# Nanobody mutations at the interface with an Aeromonas NIPSNAP family protein

The target was a NIPSNAP family protein from Aeromonas.

Target sequence: MKTVEFLQYTLRSGTGNRFYQIMLNISVPLHQAAGIDVVTHGPSDHDPDSYLLVRAFESPELRERSLHAFYQSDAWRKGPREEIINSIEVNVMSVLSMDPAAIDALRHTLYCCEGEAARGGTISSVK

Starting nanobody, numbered sequentially: DVQLVESGGGSVQAGGSLRLSCAASGKTFFIHAMGWFRQAPGKEREGVAAGRTSDGSTYYADSVKGRFTVSLDNAENTVYLQMNSLKPEDTALYYCAAAHFIILDFLNPEYYDYWGQGTQVTVSS

Here is the predicted structure of the unmutated complex.
């Protein structure tokens, strides 16, 4: 069992595409460099200003320590912090325990090779 | 953004009491901690008392334990500081602050993201 955090963001109207680019190109790579497992993230299919972030940790205690260290890092504070917090209008958080197998199944849902998702006008893979 | 407005400062004789309050407005659902900090002339800003919003846990500087009480009203997004048995060395500009993200050191001002303008507390001997 691992500790899993689900963050559901409502973003300021019209900021979803920019927020997604910040997450893909800056924030998620920073999480990975800090050893934080970003299971999945991305906008909701129904609303580009509705956004999911799922992070996994070995325990509740490691969640707190890892996130504290991450949010206090220079890379975060001098990098994406300001734009991220200005974009988020609502944050609903759930923290629960999950089997690693369920976590693994969840992380693969965004690698859809379906014709609809892949052919929605995108030349490259959608994340 | 979060806006913080302090009130309740003033002048009092040693041994007296004051109660500070700080109301937060704006995107307050992001607040993990609220706290009180102070800065006396010629000194660095220091943590006085703070509370964690999720469970109401409280934290105090050694210099104020037993004399000061911090309390949180999550329904009104307000933090209070009850200051009893005031001493001249408590004279300072008192700031309300709020932390957006998870913190573990609640009295470290570097971890707080939003700050009020401060309210003066003066304790005469």
């Amino acid at each position: 069992m691992k500790t899993v955090e689900f963050l559901q963001y409502t973003l300021r109207s019209g900021t979803g595409n920019r927020f997604y680019q910040i997450m893909l190109n800056i924030s998620v790579p920073l999480h990975q460099a800090a050893g934080i497992d970003v299971v999945t993230h991305g906008p909701s299919d129904h609303d580009p200003d509705s956004y999911l972030l799922v992070r996994a940790f070995e325990s509740p205690e490691l969640r707190e320590r890892s996130l504290h260290a991450f949010y206090q890092s220079d890379a975060w504070r001098k990098g994406p912090r300001e734009e991220i917090i200005n974009s988020i209008e609502v944050n609903v958080m759930s923290v629960l325990s999950m089997d690693p197998a369920a976590i693994d199944a969840l992380r693969h849902t965004l690698y859809c090779c379906e014709g609809e998702a892949a052919r929605g006008g995108t030349i490259s893979s959608v994340k | 953004d979060v806006q913080l407005v302090e009130s309740g400062g003033g002048s009092v004789q040693a041994g007296g009491s004051l109660r500070l309050s700080c109301a937060a407005s704006g995107k307050t659902f992001f607040i993990h901690a609220m706290g009180w900090f102070r800065q006396a002339p010629g000194k660095e800003r220091e943590g006085v008392a703070a509370g964690r919003t999720s469970d109401g846990s409280t934290y105090y500087a050694d210099s104020v334990k037993g004399r000061f009480t911090v309390s949180l009203d999550n329904a009104e997004n307000t933090v209070y500081l009850q200051m009893n048995s005031l001493k001249p060395e408590d004279t300072a500009l008192y700031y309300c602050a709020a932390a957006h993200f998870i913190i573990l050191d609640f009295l470290n001002p570097e971890y707080y993201d939003y700050w009020g303008q401060g309210t003066q507390v003066t304790v005469s001997s």

All structures, and all judgments of whether binding rose, fell or held, were computed rather than measured.

## CDR1 and the CDR3 helix contacts

Round 1 introduced F29N and L104D into the starting nanobody, the first template. F29 had lain against target E89, V90 and N91, and L104 against target E64, R65 and H68. Modelled binding moved sharply downward. No reliable pose emerged, possibly because two hydrophobic contacts were removed and D104 brought negative charge near target E64.

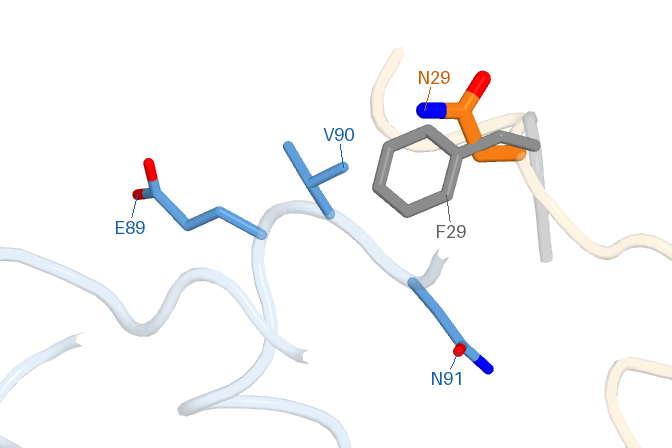
F29N overlaid on the template pose by target E89, V90 and N91, with the old side chain gray, the new one orange and target residues blue. Each close-up shows one of several predicted models, with close polar atoms joined by dashes; only those that persist from model to model count as bonds in the text.

Round 2 combined L104I and Y111F. Besides its packing, L104 had formed a backbone hydrogen bond to target H68, while Y111 had touched target H68 and Q72. The pair made a better predicted binder and became the template. Both positions kept their packing partners, although that hydrogen bond and binder D113's packing against target R81 disappeared. The contacts did not explain the gain.

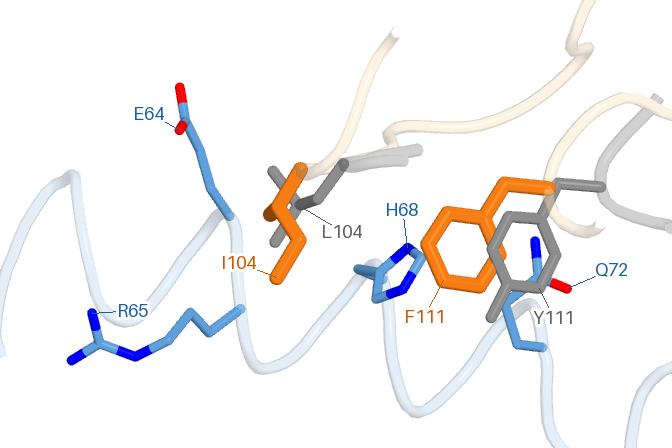
L104I and Y111F with target E64, R65, H68 and Q72.

Round 3 paired F30I with Y114F. In the template, F30 rested on target I85 and I88, and Y114 grazed target R81. The predicted grip was far looser, with no dependable pose. Losing either the ring over the two isoleucines or the tyrosine hydroxyl could have been responsible.

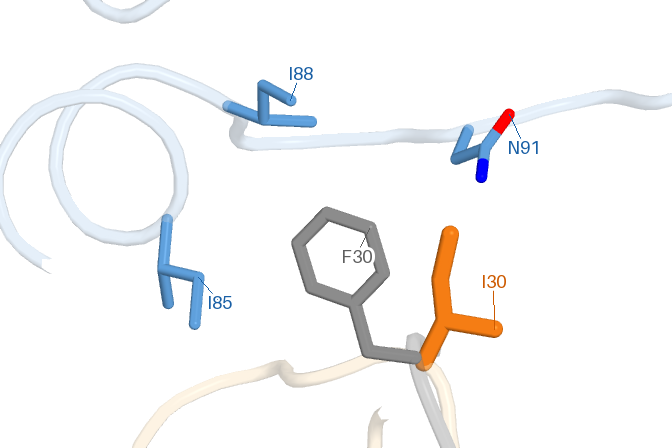
F30I overlaid on the template pose by target I85, I88 and N91.

Round 4 applied F29I and F30Y to neighbors that had together covered target I85, I88 and E89. Computed binding declined. I29 now met target V90, Y30 reached target M93 and made a backbone hydrogen bond to N91, and binder T28 paired with the backbone of target E89. Binder H100 lost target I85, and binder I104 lost target E64. CDR1 appeared to have shifted, gaining hydrogen bonds that did not repay the lost packing.

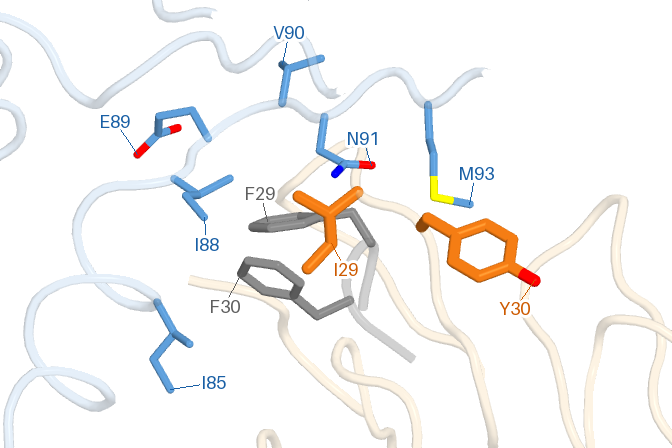
F29I and F30Y with target I85, I88, E89, V90, N91 and M93.

## CDR2 and the CDR3 aromatics

Round 5 tested R52N and F111S. R52 had formed a salt bridge with target E64, and F111 had leaned on target H68 and Q72. The model rated the variant a roughly equivalent binder, and the template was retained. N52 made no lasting contact, S111 formed a backbone hydrogen bond to target Q72, and binder I104 lost target R65. Neither the salt bridge nor the ring seemed indispensable, though the mutations may have offset each other.

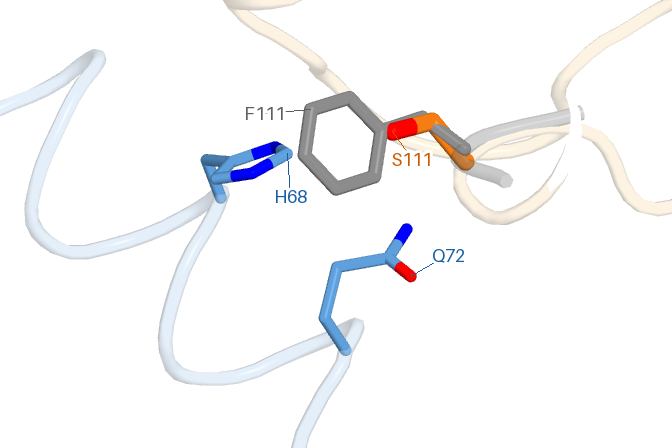
F111S with target H68 and Q72.

Round 6 made F111W alone, enlarging the ring beside target H68 and Q72. The modelled grip was looser than the template's. W111 kept both partners, while binder I104 again lost target R65. Since serine had been tolerated in round 5, excess bulk was a plausible cause.

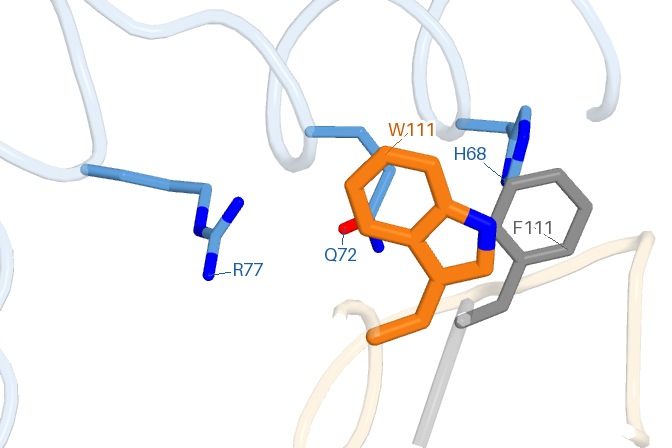
F111W with target H68, Q72 and R77.

Round 7 joined R52G, at the salt bridge to target E64, with F101I, whose original ring had sat against target Y71, W76 and I85. Predicted binding fell steeply, and the complex could not be modelled with confidence. Because the salt bridge had been expendable in round 5, suspicion fell on the loss of aromatic packing at 101, although glycine might also have loosened CDR2.

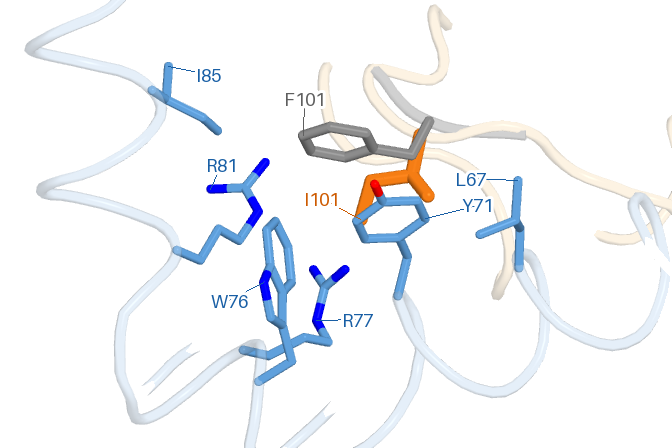
F101I overlaid on the template pose by target L67, Y71, W76 and I85.

## CDR3 along target E64 to Q72

Round 8 combined I104N and Y114F. I104 had contacted target E64, R65 and H68, whereas Y114 only brushed target R81. The result was a much poorer predicted binder without a reliable pose. As in round 1, a polar residue may have suited position 104 badly, but Y114F had also featured in round 3's loss.

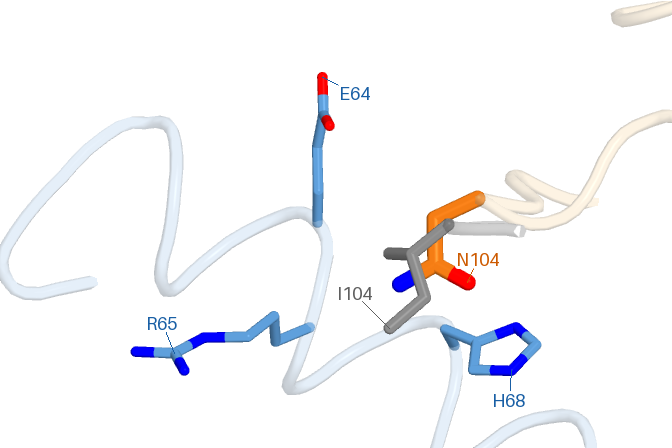
I104N with target E64, R65 and H68.

Round 9 introduced I103F and E110Q. I103 had rested on target H68, and E110 had made marginal contact with target Q72. The computed grip weakened greatly, and no trustworthy pose was found. A ring may have crowded target H68, though the lost charge could also have mattered.

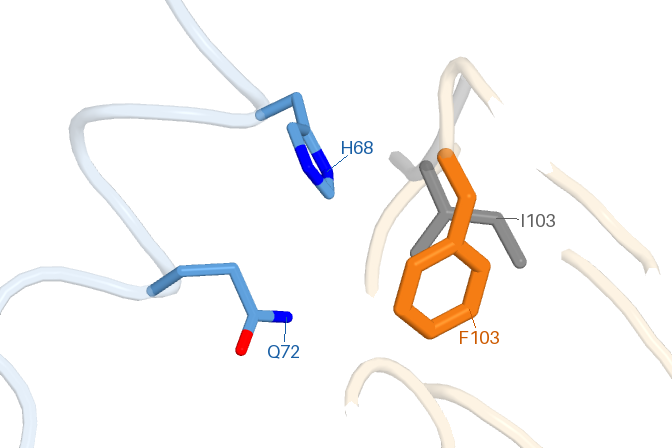
I103F overlaid on the template pose by target H68 and Q72.

Round 10 paired I102V with D113G. I102 had packed against target E64 and L67, and D113 had formed a salt bridge with target R81. Per the model, binding dropped a long way, leaving the pose uncertain. Reduced nonpolar contact, the missing charge pair and added loop flexibility were all possible causes.

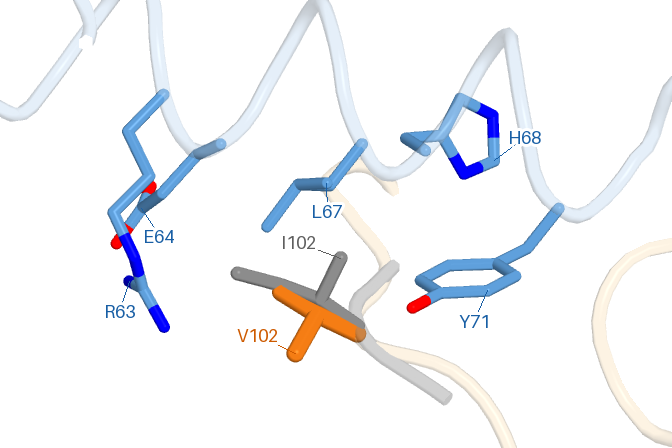
I102V overlaid on the template pose by target E64, L67 and neighboring residues.

Round 11 tested I102T and F111H, replacing the residues on target E64 and L67 and on target H68 and Q72, respectively. The variant was a poorer predicted binder and had no dependable pose. Threonine's hydroxyl may have been ill suited to target L67, but histidine's share was unknown.

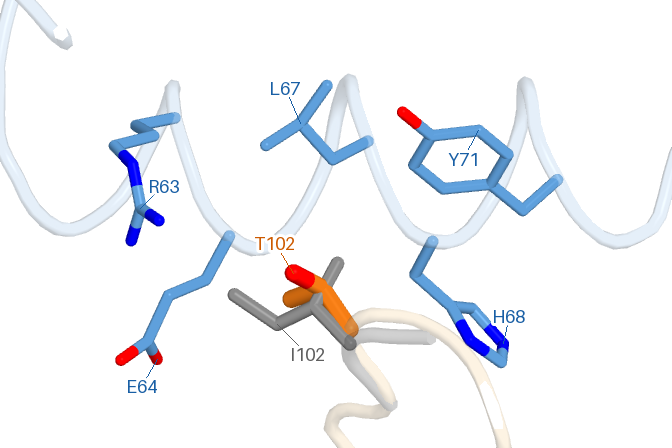
I102T with target E64, L67 and neighboring residues.

Round 12 made I102Q and Y114Q, altering the contact with target E64 and L67 and the light touch on target R81. The expected grip was looser, and the pose was again unresolved. The substitutions at 102 together suggested a preference for isoleucine's nonpolar bulk, although none was tested alone.

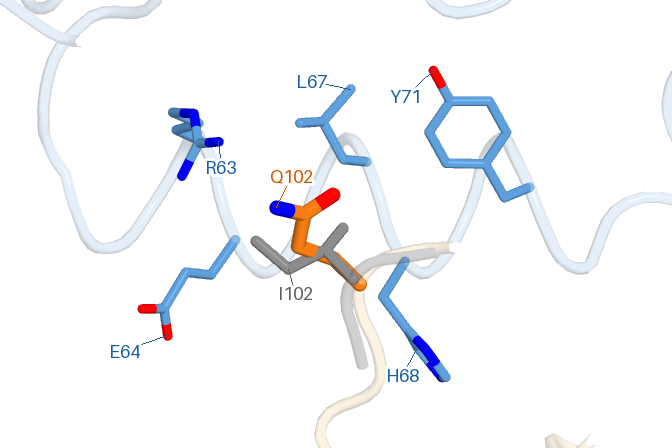
I102Q with target E64, L67 and neighboring residues.

## CDR1 near target I88 and E89

Round 13 combined F29I and I103L. F29 had lain on target I88 and E89, and I103 on target H68. Modelled binding moved far downward, with no credible pose. Both mutations preserved hydrophobicity, so shape probably mattered. F29I had kept a pose in round 4, which hinted at a role for I103L without isolating it.

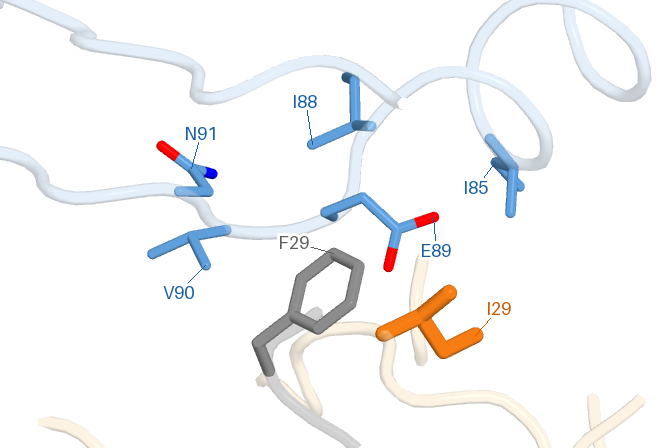
F29I overlaid on the template pose by target I88, E89 and neighboring residues.

Round 14 applied F29D and R52V, removing the ring on target I88 and E89 and the salt bridge to target E64. These made a far poorer predicted binder that could not be placed reliably. Aspartate may have lost the packing and repelled target E89, while valine's effect could not be separated.

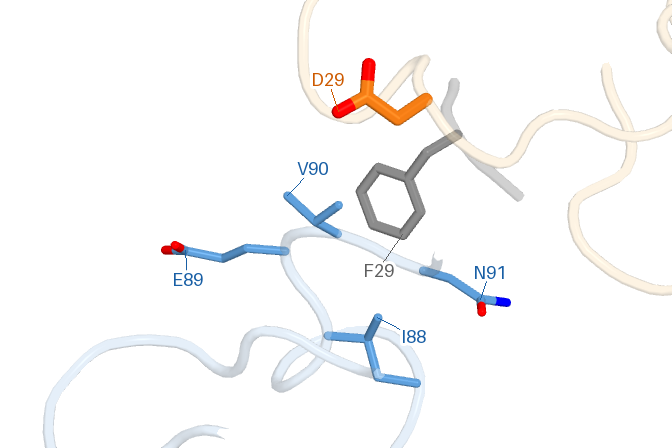
F29D with target I88, E89, V90 and N91.

## CDR3 positions 100 to 106

Round 15 made F106Y alone, at a residue with no persistent target contact. The predicted grip tightened, and the variant became the template. Y106 likewise stayed clear of the target, so contacts did not account for the gain. An effect on loop conformation was possible.

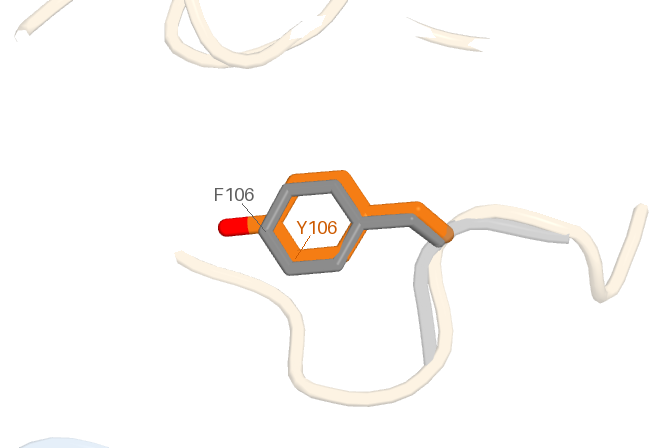
F106Y, with no target residue close enough to be drawn.

Round 16 paired H100F with I104L. H100 had touched target I85, and I104 now touched target E64 and H68. Computed binding moved upward, and both mutations were kept. F100 remained on target I85, plausibly a better match for its nonpolar surface, while L104 regained target R65 and the backbone hydrogen bond to target H68. Either could have driven the gain.

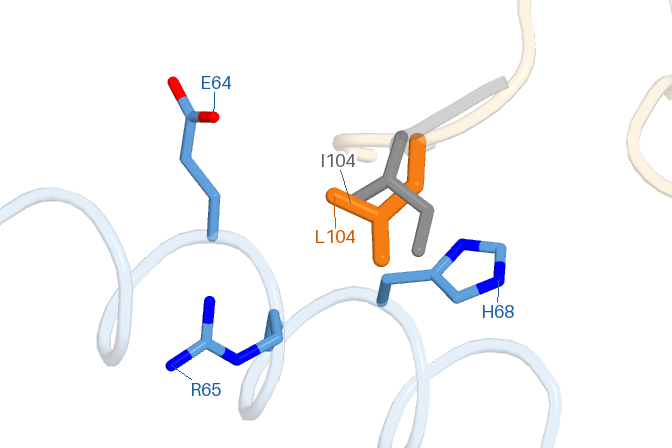
I104L with target E64, R65 and H68.

## Interface preferences

The round 16 design was the best overall, predicted to bind far better than the start, with moderate confidence in its interface. It carried H100F, F106Y and Y111F, with position 104 back at leucine.

Final sequence: DVQLVESGGGSVQAGGSLRLSCAASGKTFFIHAMGWFRQAPGKEREGVAAGRTSDGSTYYADSVKGRFTVSLDNAENTVYLQMNSLKPEDTALYYCAAAFFIILDYLNPEFYDYWGQGTQVTVSS

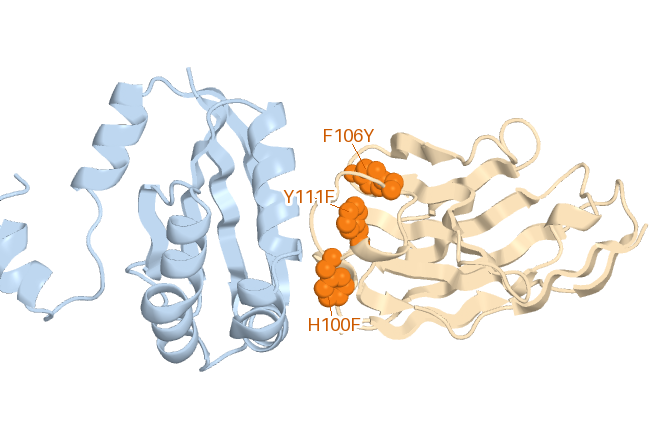
The final complex, with the target pale blue, the binder pale orange and side chains differing from the start as orange spheres.

The predictions favored aromatic binder residues over the target's hydrophobic patch: F101 on Y71, W76 and I85, F100 on I85, and F30 on I85 and I88. Along the target helix they favored aliphatic side chains, with I102 on E64 and L67, I103 on H68, and L104 on E64, R65 and H68, beside F111 on H68 and Q72. Polar contacts completed the interface: binder D113 paired with target R77 and R81, binder Y114 hydrogen-bonded to target R81, and binder K27 to the target backbone at I85, N86 and I88. Tyrosine was preferred at binder position 106 despite making no steady contact.

The models disfavored tryptophan at binder position 111. Less certainly, because these mutations came in pairs, they argued against polar residues at 102 or 104, reshaping I103, removing the rings at 29, 30 or 101, and giving up the polar groups at 113 or 114.